# A nanobody against a *Brachyspira aalborgi* specificity domain protein

The target is a type I restriction modification DNA specificity domain-containing protein from *Brachyspira aalborgi*, possibly a single domain of it.

Target sequence: MNKIPTKKSGFNPNWQIKTLNEVCDKISAGGDKPDDCSTEKTEENQIPIFSNGIKNKGLCGYTKTPTITKPALTISARGTIGFACMRYESFFSIVRLICVIPNEKLVVLEFLCYALQYIIPQGEGTSVPQLTIPNFKKIEIPNITIEEQEKIGGYLSSIDAEIDNLKKQKELIKEMKRGAMQKLLSGEVRLLE

Starting nanobody, numbered sequentially like the target: QVQLVESGGGLVQAGGSLRLSCAASRRISDFKNVAWFRQAPGKEREFVAKIWTSIDYTTYGDSVKGRFTISRDNAEYLVYLQMDSLKPEDTAVYYCAATDRPTTLSSAPAFEYWGQGTQVTVSS

Backbone model:
Amino acid sequence: MNKIPTKKSGFNPNWQIKTLNEVCDKISAGGDKPDDCSTEKTEENQIPIFSNGIKNKGLCGYTKTPTITKPALTISARGTIGFACMRYESFFSIVRLICVIPNEKLVVLEFLCYALQYIIPQGEGTSVPQLTIPNFKKIEIPNITIEEQEKIGGYLSSIDAEIDNLKKQKELIKEMKRGAMQKLLSGEVRLLE
Amino acid sequence: QVQLVESGGGLVQAGGSLRLSCAASRRISDFKNVAWFRQAPGKEREFVAKIWTSIDYTTYGDSVKGRFTISRDNAEYLVYLQMDSLKPEDTAVYYCAATDRPTTLSSAPAFEYWGQGTQVTVSS
């Protein structure tokens, strides 16, 4: 049996469930890198190309024409398998990157992303099972009301926003420290004159 | 400092139409999402409509779908809410909201910037 292993369901056992196949409008895999692409964003190449992996959330170039034009999820099927990302712009997907367009009447994008992060193992190569489209479609998630999904997705996304803000503050403080070290240890600024 | 200013509210008979405008202090394309919410007396703030700035995508609350249309001025600072087939239940203060963080959420906490609101009253 090649079912993607999930944690023993961490969800409320009284909740009804549905498969990803039942609640998504599209589940597809990224194809080949487009012939006409660039490493930097240009006037002609405005559409991000996403591949697998955590680095830069998979951003690896730009092209002219998207393959996905609705808000979506991407899940890495290569490299760091199971890494899930919310995508809020048109994009082009490559290298078997799993792309999911939810049915908005059945599932909220943010809720779905967090539910998948909660139950899908994330890891490198042989440390986790291969994530194939047929097995991915069979993954089960809670079939709770849109209202409750909105509240769960909203709460978790607000926490992520705070985490991102703290990361920005940390990097700013690190740059301030680097600058101070340069000025004080070079003697450009003297503290006991 | 971001400012949003709604206009176009007023009194209208049931079955009528009204167009609301939201004027922003910066280009609409500089936001990720712009939305309309409404709040009737004694009720919670309710999602009405949302437009994305980076993709051609709009969403609507169930109670207004098919009757209301959100749109924006291509090169400028305005978002519109066209309200058709108005009902007394549409009576509320209408708010323009925006955020720099993209979201598919329809809840008020997902939005960072808010206008002061404009009153719409639909008489029977």

All structures and effects here are computed predictions, and none has been confirmed by experiment.

## The CDR3 and CDR2 contacts

The first step makes Thr103Asp/Thr104Tyr/Ser106Ala/Ser107Asn in the binder's CDR3. Both threonines hydrogen-bond to target Glu110, and Thr104 also packs against target Pro71 and Leu109. Ser106 bonds through its backbone to target Glu150, which Ser107 grazes. The set is expected to hurt badly and is dropped. No reliable pose emerges, perhaps because an acid and a bulky ring replace the small hydroxyl groups beside Glu110.

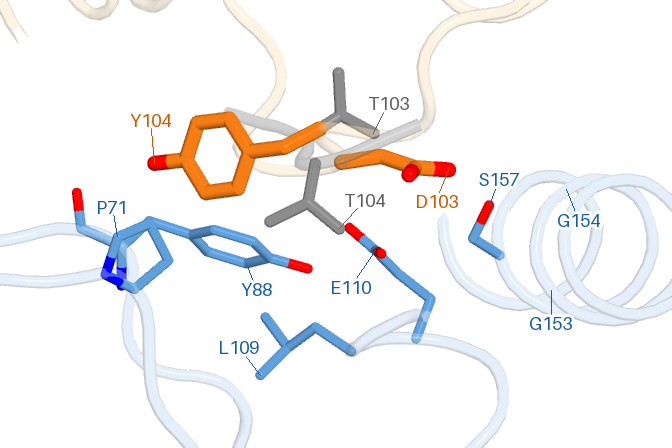
Thr104Tyr and Thr103Asp overlaid on the earlier pose near target Leu109 and Glu110, with old side chains gray, new ones orange and target residues blue. Each close-up shows one of several predicted models, with close polar atoms joined by dashes; some don't hold up in repeat predictions, and the text doesn't count them.

Next comes Ile55Val/Tyr57Leu/Thr59Val/Leu105Ile. In CDR2, Ile55 lies against target Lys70, Pro71, Glu89 and Ser90, Tyr57 touches Pro71 and hydrogen-bonds to target Glu104, and Thr59 brushes Glu104. Leu105 rests on target Glu110 and Glu150. This too is expected to hurt greatly, so the starting design stays. The binding mode becomes uncertain, and leucine's inability to keep the Glu104 bond is one possible cause.

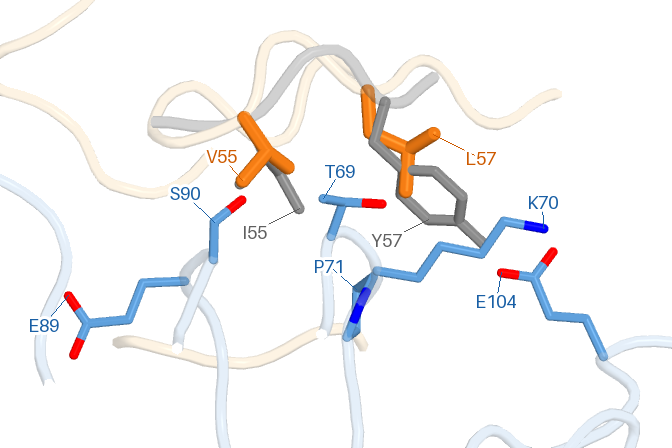
Ile55Val and Tyr57Leu overlaid on the earlier pose near target Lys70, Pro71 and Glu104.

## Position 105 and the target's helices

Leu105Arg changes only the leucine lying on target Glu110 and Glu150. It is expected to make little difference and is not kept. Arginine hydrogen-bonds to the Glu150 backbone and reaches target Gly154, and binder Ser107 gains a bond to Glu150. However, the packing on Glu110 goes, as does that of binder Ile55 on target Lys70, so gains and losses may cancel.

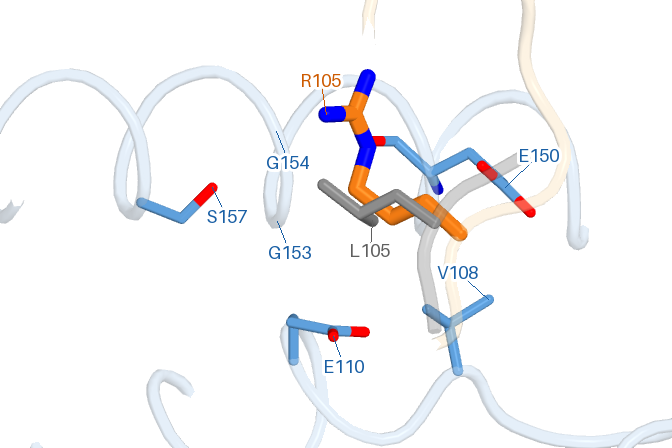
Leu105Arg beside target Glu110, Glu150 and Gly154.

Leu105Phe puts an aromatic ring in place of the same leucine. The substitution is expected to help, and this becomes the best design so far. Phenylalanine keeps both glutamate contacts and adds target Val108, Gly153 and Gly154. Glycines leave a helix's backbone exposed, which probably gives the flat ring a surface to lie on.

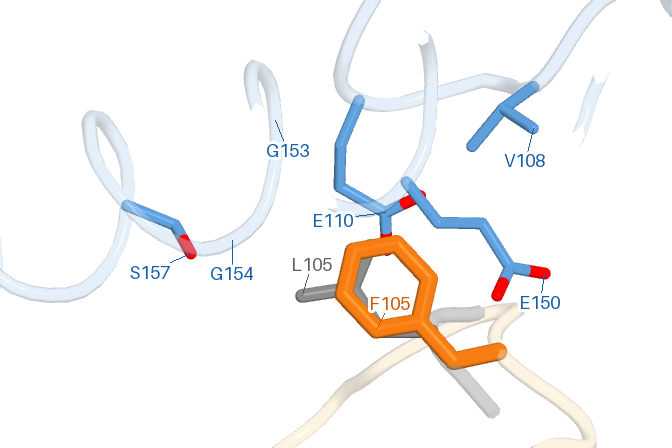
Leu105Phe among target Val108, Glu110, Glu150, Gly153 and Gly154.

## Around target Pro71, Tyr88 and Ser157

In Ser54Thr/Tyr57Phe/Thr103Ala/Ser106Thr, the main contact at stake is binder Tyr57, which packs on target Lys70 and Pro71 and bonds to Glu104. The others now touch the target only lightly: Ser54 at Tyr88 and Glu89, Thr103 at Tyr88 and Glu110, and Ser106 at Glu150. The combination is expected to hurt severely and is discarded. With no dependable pose, the missing tyrosine hydroxyl is only a suspect.

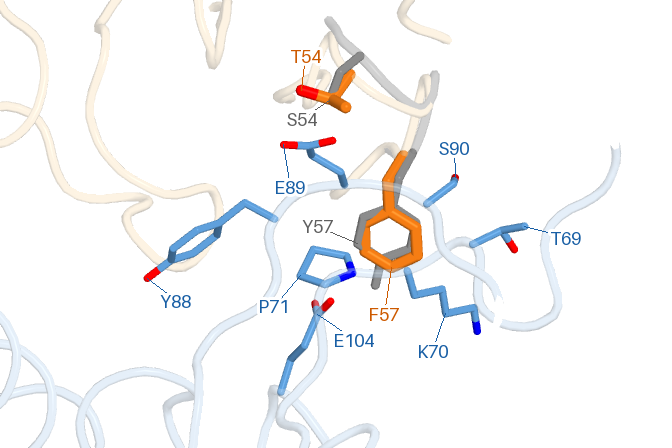
Tyr57Phe and Ser54Thr overlaid on the earlier pose near target Pro71, Tyr88 and Glu104.

The following step is Trp52Tyr/Ile55Arg/Pro102Gly/Ser106Ala. Binder Trp52 and Ile55 share target Pro71, with Ile55 also covering Lys70, Glu89 and Ser90. Pro102 leans on target Tyr88, and Ser106 skims Glu150. These substitutions are expected to hurt a great deal and are set aside. The complex cannot be placed with confidence. Arginine may fit poorly beside Lys70, or glycine may loosen CDR3.

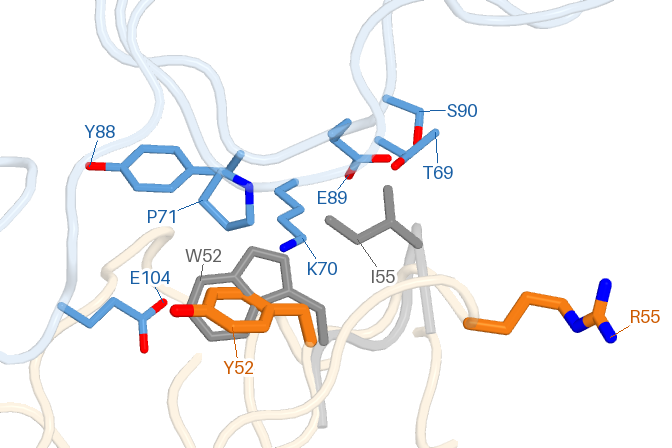
Ile55Arg and Trp52Tyr near target Lys70, Pro71, Glu89 and Ser90.

Arg101Gln shortens a CDR3 side chain that just reaches target Gly154, Ser157 and Ser158. No real change is expected, and arginine stays. Glutamine makes no lasting contact, which suggests that those light touches contribute little at this stage.

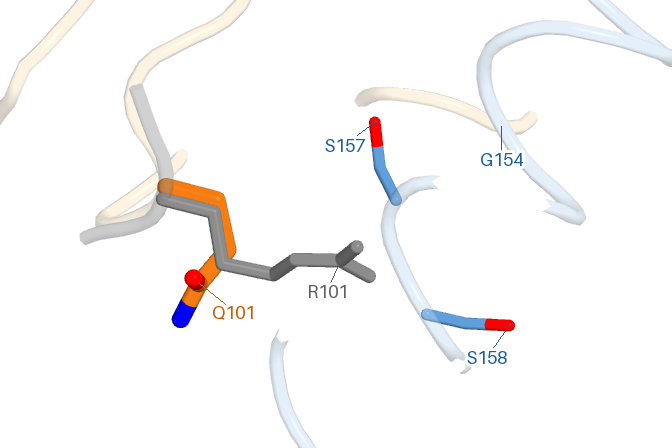
Arg101Gln near target Gly154, Ser157 and Ser158.

Trp52Ala removes the large CDR2 ring that packs on target Pro71. This is expected to help, and it is carried forward. Alanine has no steady contact itself, but binder Tyr57 now packs on target Glu104, and Ser107 gains a backbone hydrogen bond to target Glu150. Removing bulk may let the neighboring loops settle more closely.

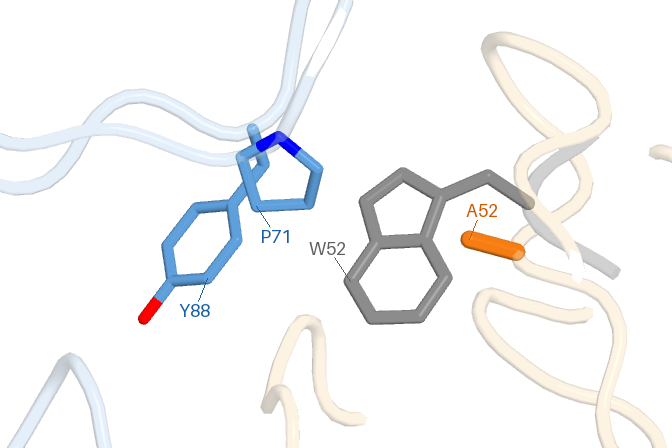
Trp52Ala near target Pro71 and Tyr88.

## CDR1 and the wider interface

Lys32Tyr alters a CDR1 residue with no stable contact with the target. It is expected to hurt, so lysine remains. Tyrosine makes no stable contact either, leaving the result unexplained by the interface.

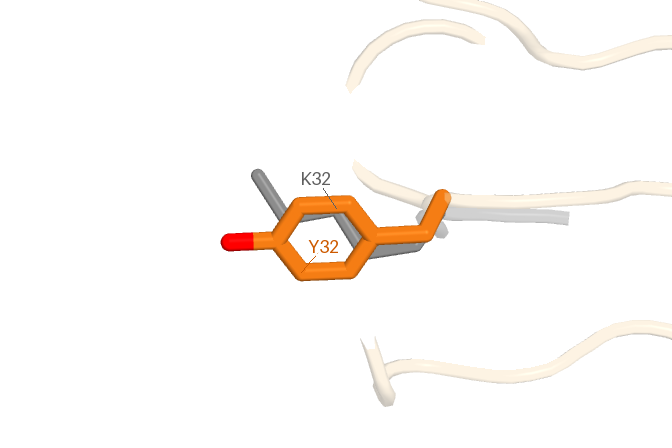
Lys32Tyr, with no target residue close enough to be drawn.

Ser54Gly/Thr104Ser/Phe105His/Ser107Thr changes residues that all engage the target. Ser54 bonds to the Tyr88 backbone and Ser107 to Glu150. Thr104 bonds to Glu110 amid Pro71, Tyr88 and Leu109, while Phe105 covers the glycine patch. Together they are expected to hurt heavily and are not adopted. No trustworthy pose results. Serine lacks threonine's methyl group and histidine is more polar than phenylalanine, so nonpolar packing may suffer.

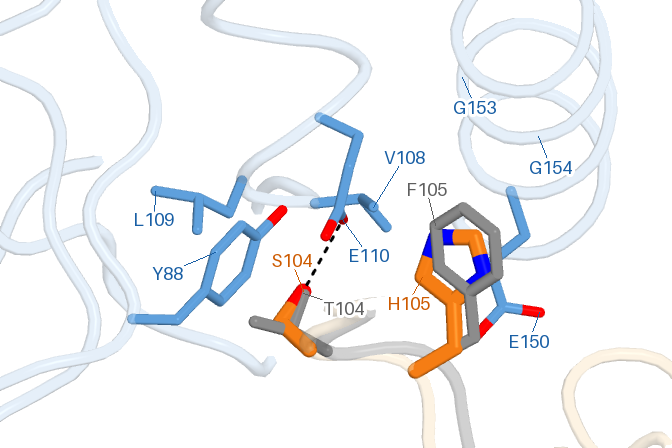
Phe105His and Thr104Ser near target Leu109, Glu110, Gly153 and Gly154.

Then comes Ala52Ile/Pro102Arg/Ser106Thr/Ala110Thr. Neither binder alanine has a steady contact, Pro102 packs on target Tyr88 and bonds to it through the backbone, and Ser106 makes a backbone bond to target Glu150. The set is expected to help and becomes the best design so far.

Arg102 keeps the Tyr88 packing without the bond, Thr106 keeps its bond, and Ile52 and Thr110 graze target Pro71 and Glu150, respectively. Binder Thr103 regains its bond to target Glu110, and Ile55 trades target Pro71 for Thr69. The benefit may lie in these small adjustments, but no single substitution can be credited.

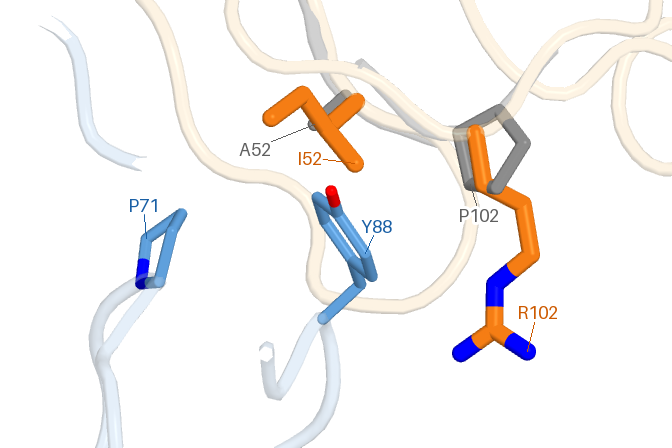
Pro102Arg and Ala52Ile near target Tyr88 and Pro71.

## CDR3 and its neighbors

Thr59Lys/Thr103Val/Phe105Lys/Thr106Pro replaces the ring on the glycine patch and threonines that, respectively, brush target Glu104, bond to Glu110 and bond to Glu150. The result is expected to hurt sharply and is abandoned. The pose is unreliable, but chemistry suggests causes: valine has no hydroxyl, lysine has no ring, and proline has no backbone NH to donate.

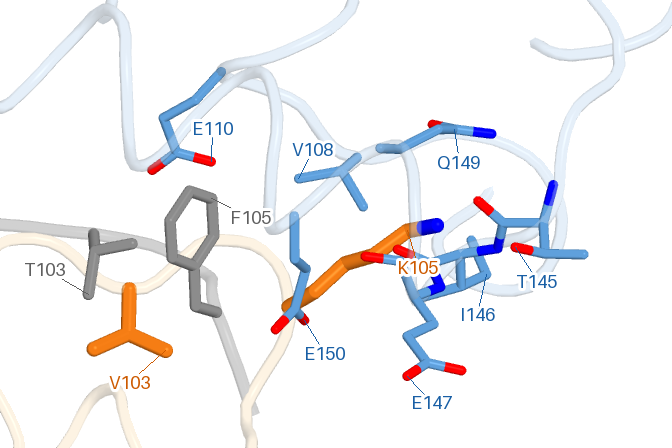
Phe105Lys and Thr103Val overlaid on the earlier pose near target Val108, Glu110 and Glu150.

The next step makes Tyr57His/Arg101Tyr/Arg102Glu/Phe105Tyr. Binder Tyr57 spans target Lys70, Pro71 and Glu104, and Arg101 now hydrogen-bonds to target Ser157 and the Gly154 backbone. Arg102 rests on target Tyr88, and Phe105 on the glycine patch. On balance the substitutions are expected to hurt, and none is kept.

Tyr105 adds bonds to the backbone of target Gly153 and Gly154, Glu102 still meets Tyr88, and binder Ile55 regains Pro71. Yet His57 loses Lys70 while holding Glu104, and Tyr101 has no steady contact. These losses, or the added negative charge on an acidic surface, may outweigh the new bonds.

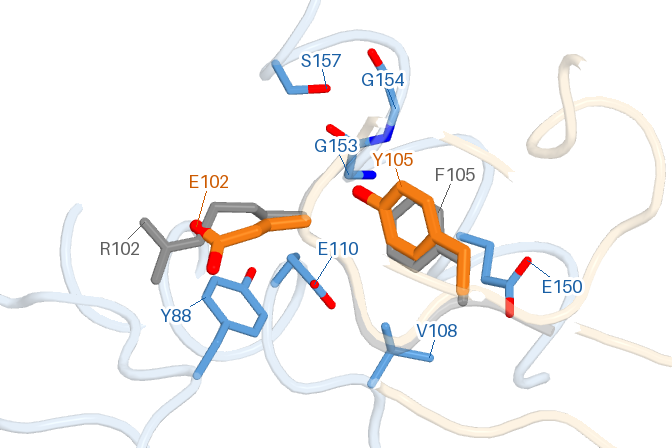
Phe105Tyr and Arg102Glu near target Tyr88, Gly153 and Gly154.

Ser29Asp/Lys32Ala/Thr103Ser/Glu112Lys reaches into CDR1 and CDR3. Of these residues only Thr103 has a steady contact, its bond to target Glu110. The combination is expected to help and is carried forward. Ser103 merely brushes target Tyr88 and Glu110, and the others still make no steady contact. Meanwhile, binder Ile55 recovers target Pro71, and Arg101 bonds to the backbone of target Ser157. The gain is probably indirect, and its source is not isolated.

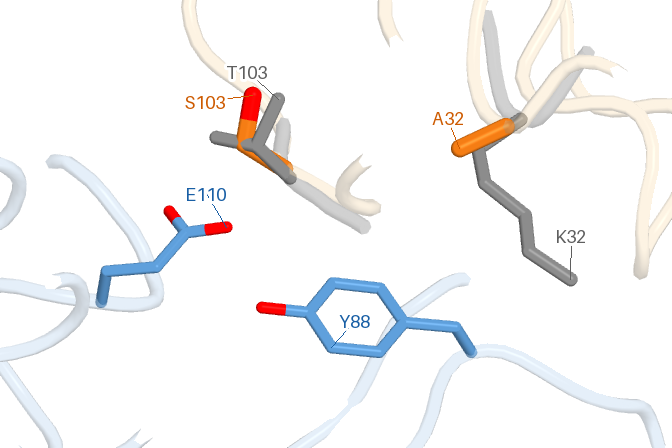
Thr103Ser and Lys32Ala, with target Tyr88 and Glu110.

Arg102Trp replaces the arginine lying against target Tyr88. This substitution alone is expected to hurt greatly, so arginine stays. No convincing pose remains. Since proline, arginine and glutamate all pack here, the broad, rigid indole may simply not fit.

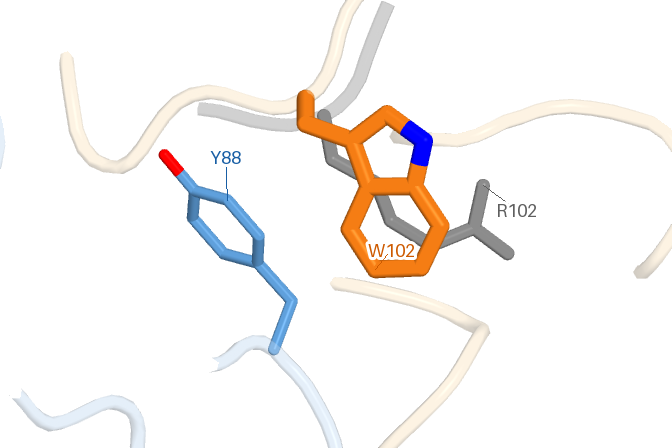
Arg102Trp overlaid on the earlier pose beside target Tyr88.

Ile55Ala/Arg102Tyr/Thr104Arg/Phe105Arg changes the isoleucine spanning target Thr69 to Pro71 and Tyr88 to Ser90, along with the CDR3 residues on target Tyr88, Glu110 and the glycine patch. It is expected to hurt badly and is rejected. The binder has no well-defined placement, plausibly because so much close packing is disturbed at once.

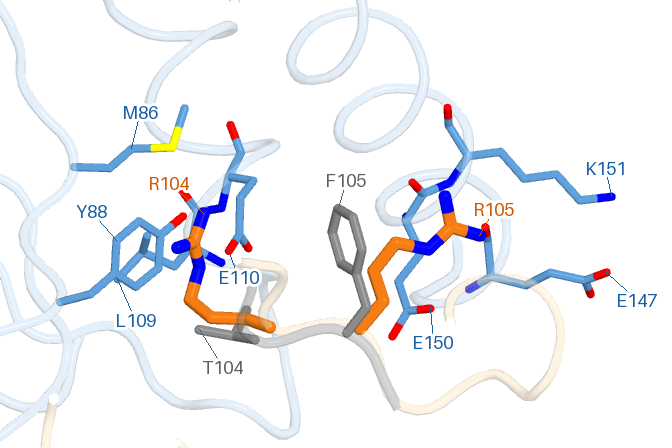
Phe105Arg and Thr104Arg overlaid on the earlier pose near target Glu110 and Glu150.

## What the target wants

The best design overall carries Ser29Asp/Lys32Ala/Trp52Ile/Pro102Arg/Thr103Ser/Leu105Phe/Ser106Thr/Ala110Thr/Glu112Lys. Its interface is confidently modelled, and it is predicted to bind far better than the start.

Its sequence is: QVQLVESGGGLVQAGGSLRLSCAASRRIDDFANVAWFRQAPGKEREFVAKIITSIDYTTYGDSVKGRFTISRDNAEYLVYLQMDSLKPEDTAVYYCAATDRRSTFTSAPTFKYWGQGTQVTVSS

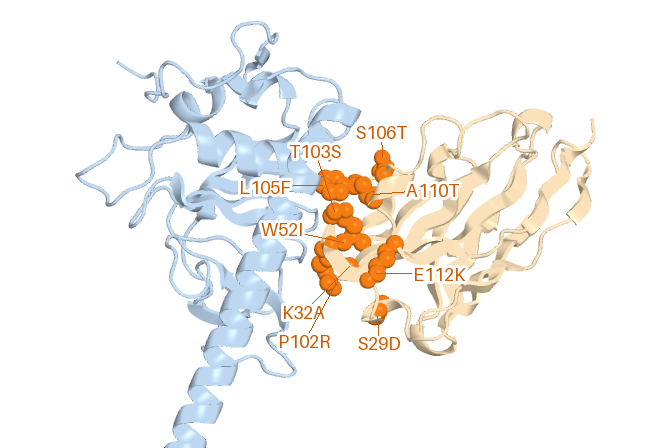
The whole final complex, with the target pale blue, the binder pale orange and side chains that differ from the start as orange spheres.

In CDR3, the predictions favor phenylalanine at 105, lying over target Val108, Gly153 and Gly154. They also favor small hydroxyl-bearing residues around it: Thr104 bonds to target Glu110, while Thr106 and Ser107 bond to target Glu150. Arg102 packs on target Tyr88, and Arg101 reaches Ser157 and Ser158, though glutamine does about as well in an earlier design.

In CDR2, they favor Ile55 between the target's loops, Tyr57 bonding to target Glu104, Ser54 bonding to the Tyr88 backbone, and something smaller than tryptophan at 52. The case for keeping binder residues 54, 55, 57, 104 and 107 rests on contacts and combined substitutions, so it is less certain.

The clearest things to avoid are tryptophan at 102 and tyrosine at 32. The predictions also disfavor replacing several close contacts at once, even with similar side chains.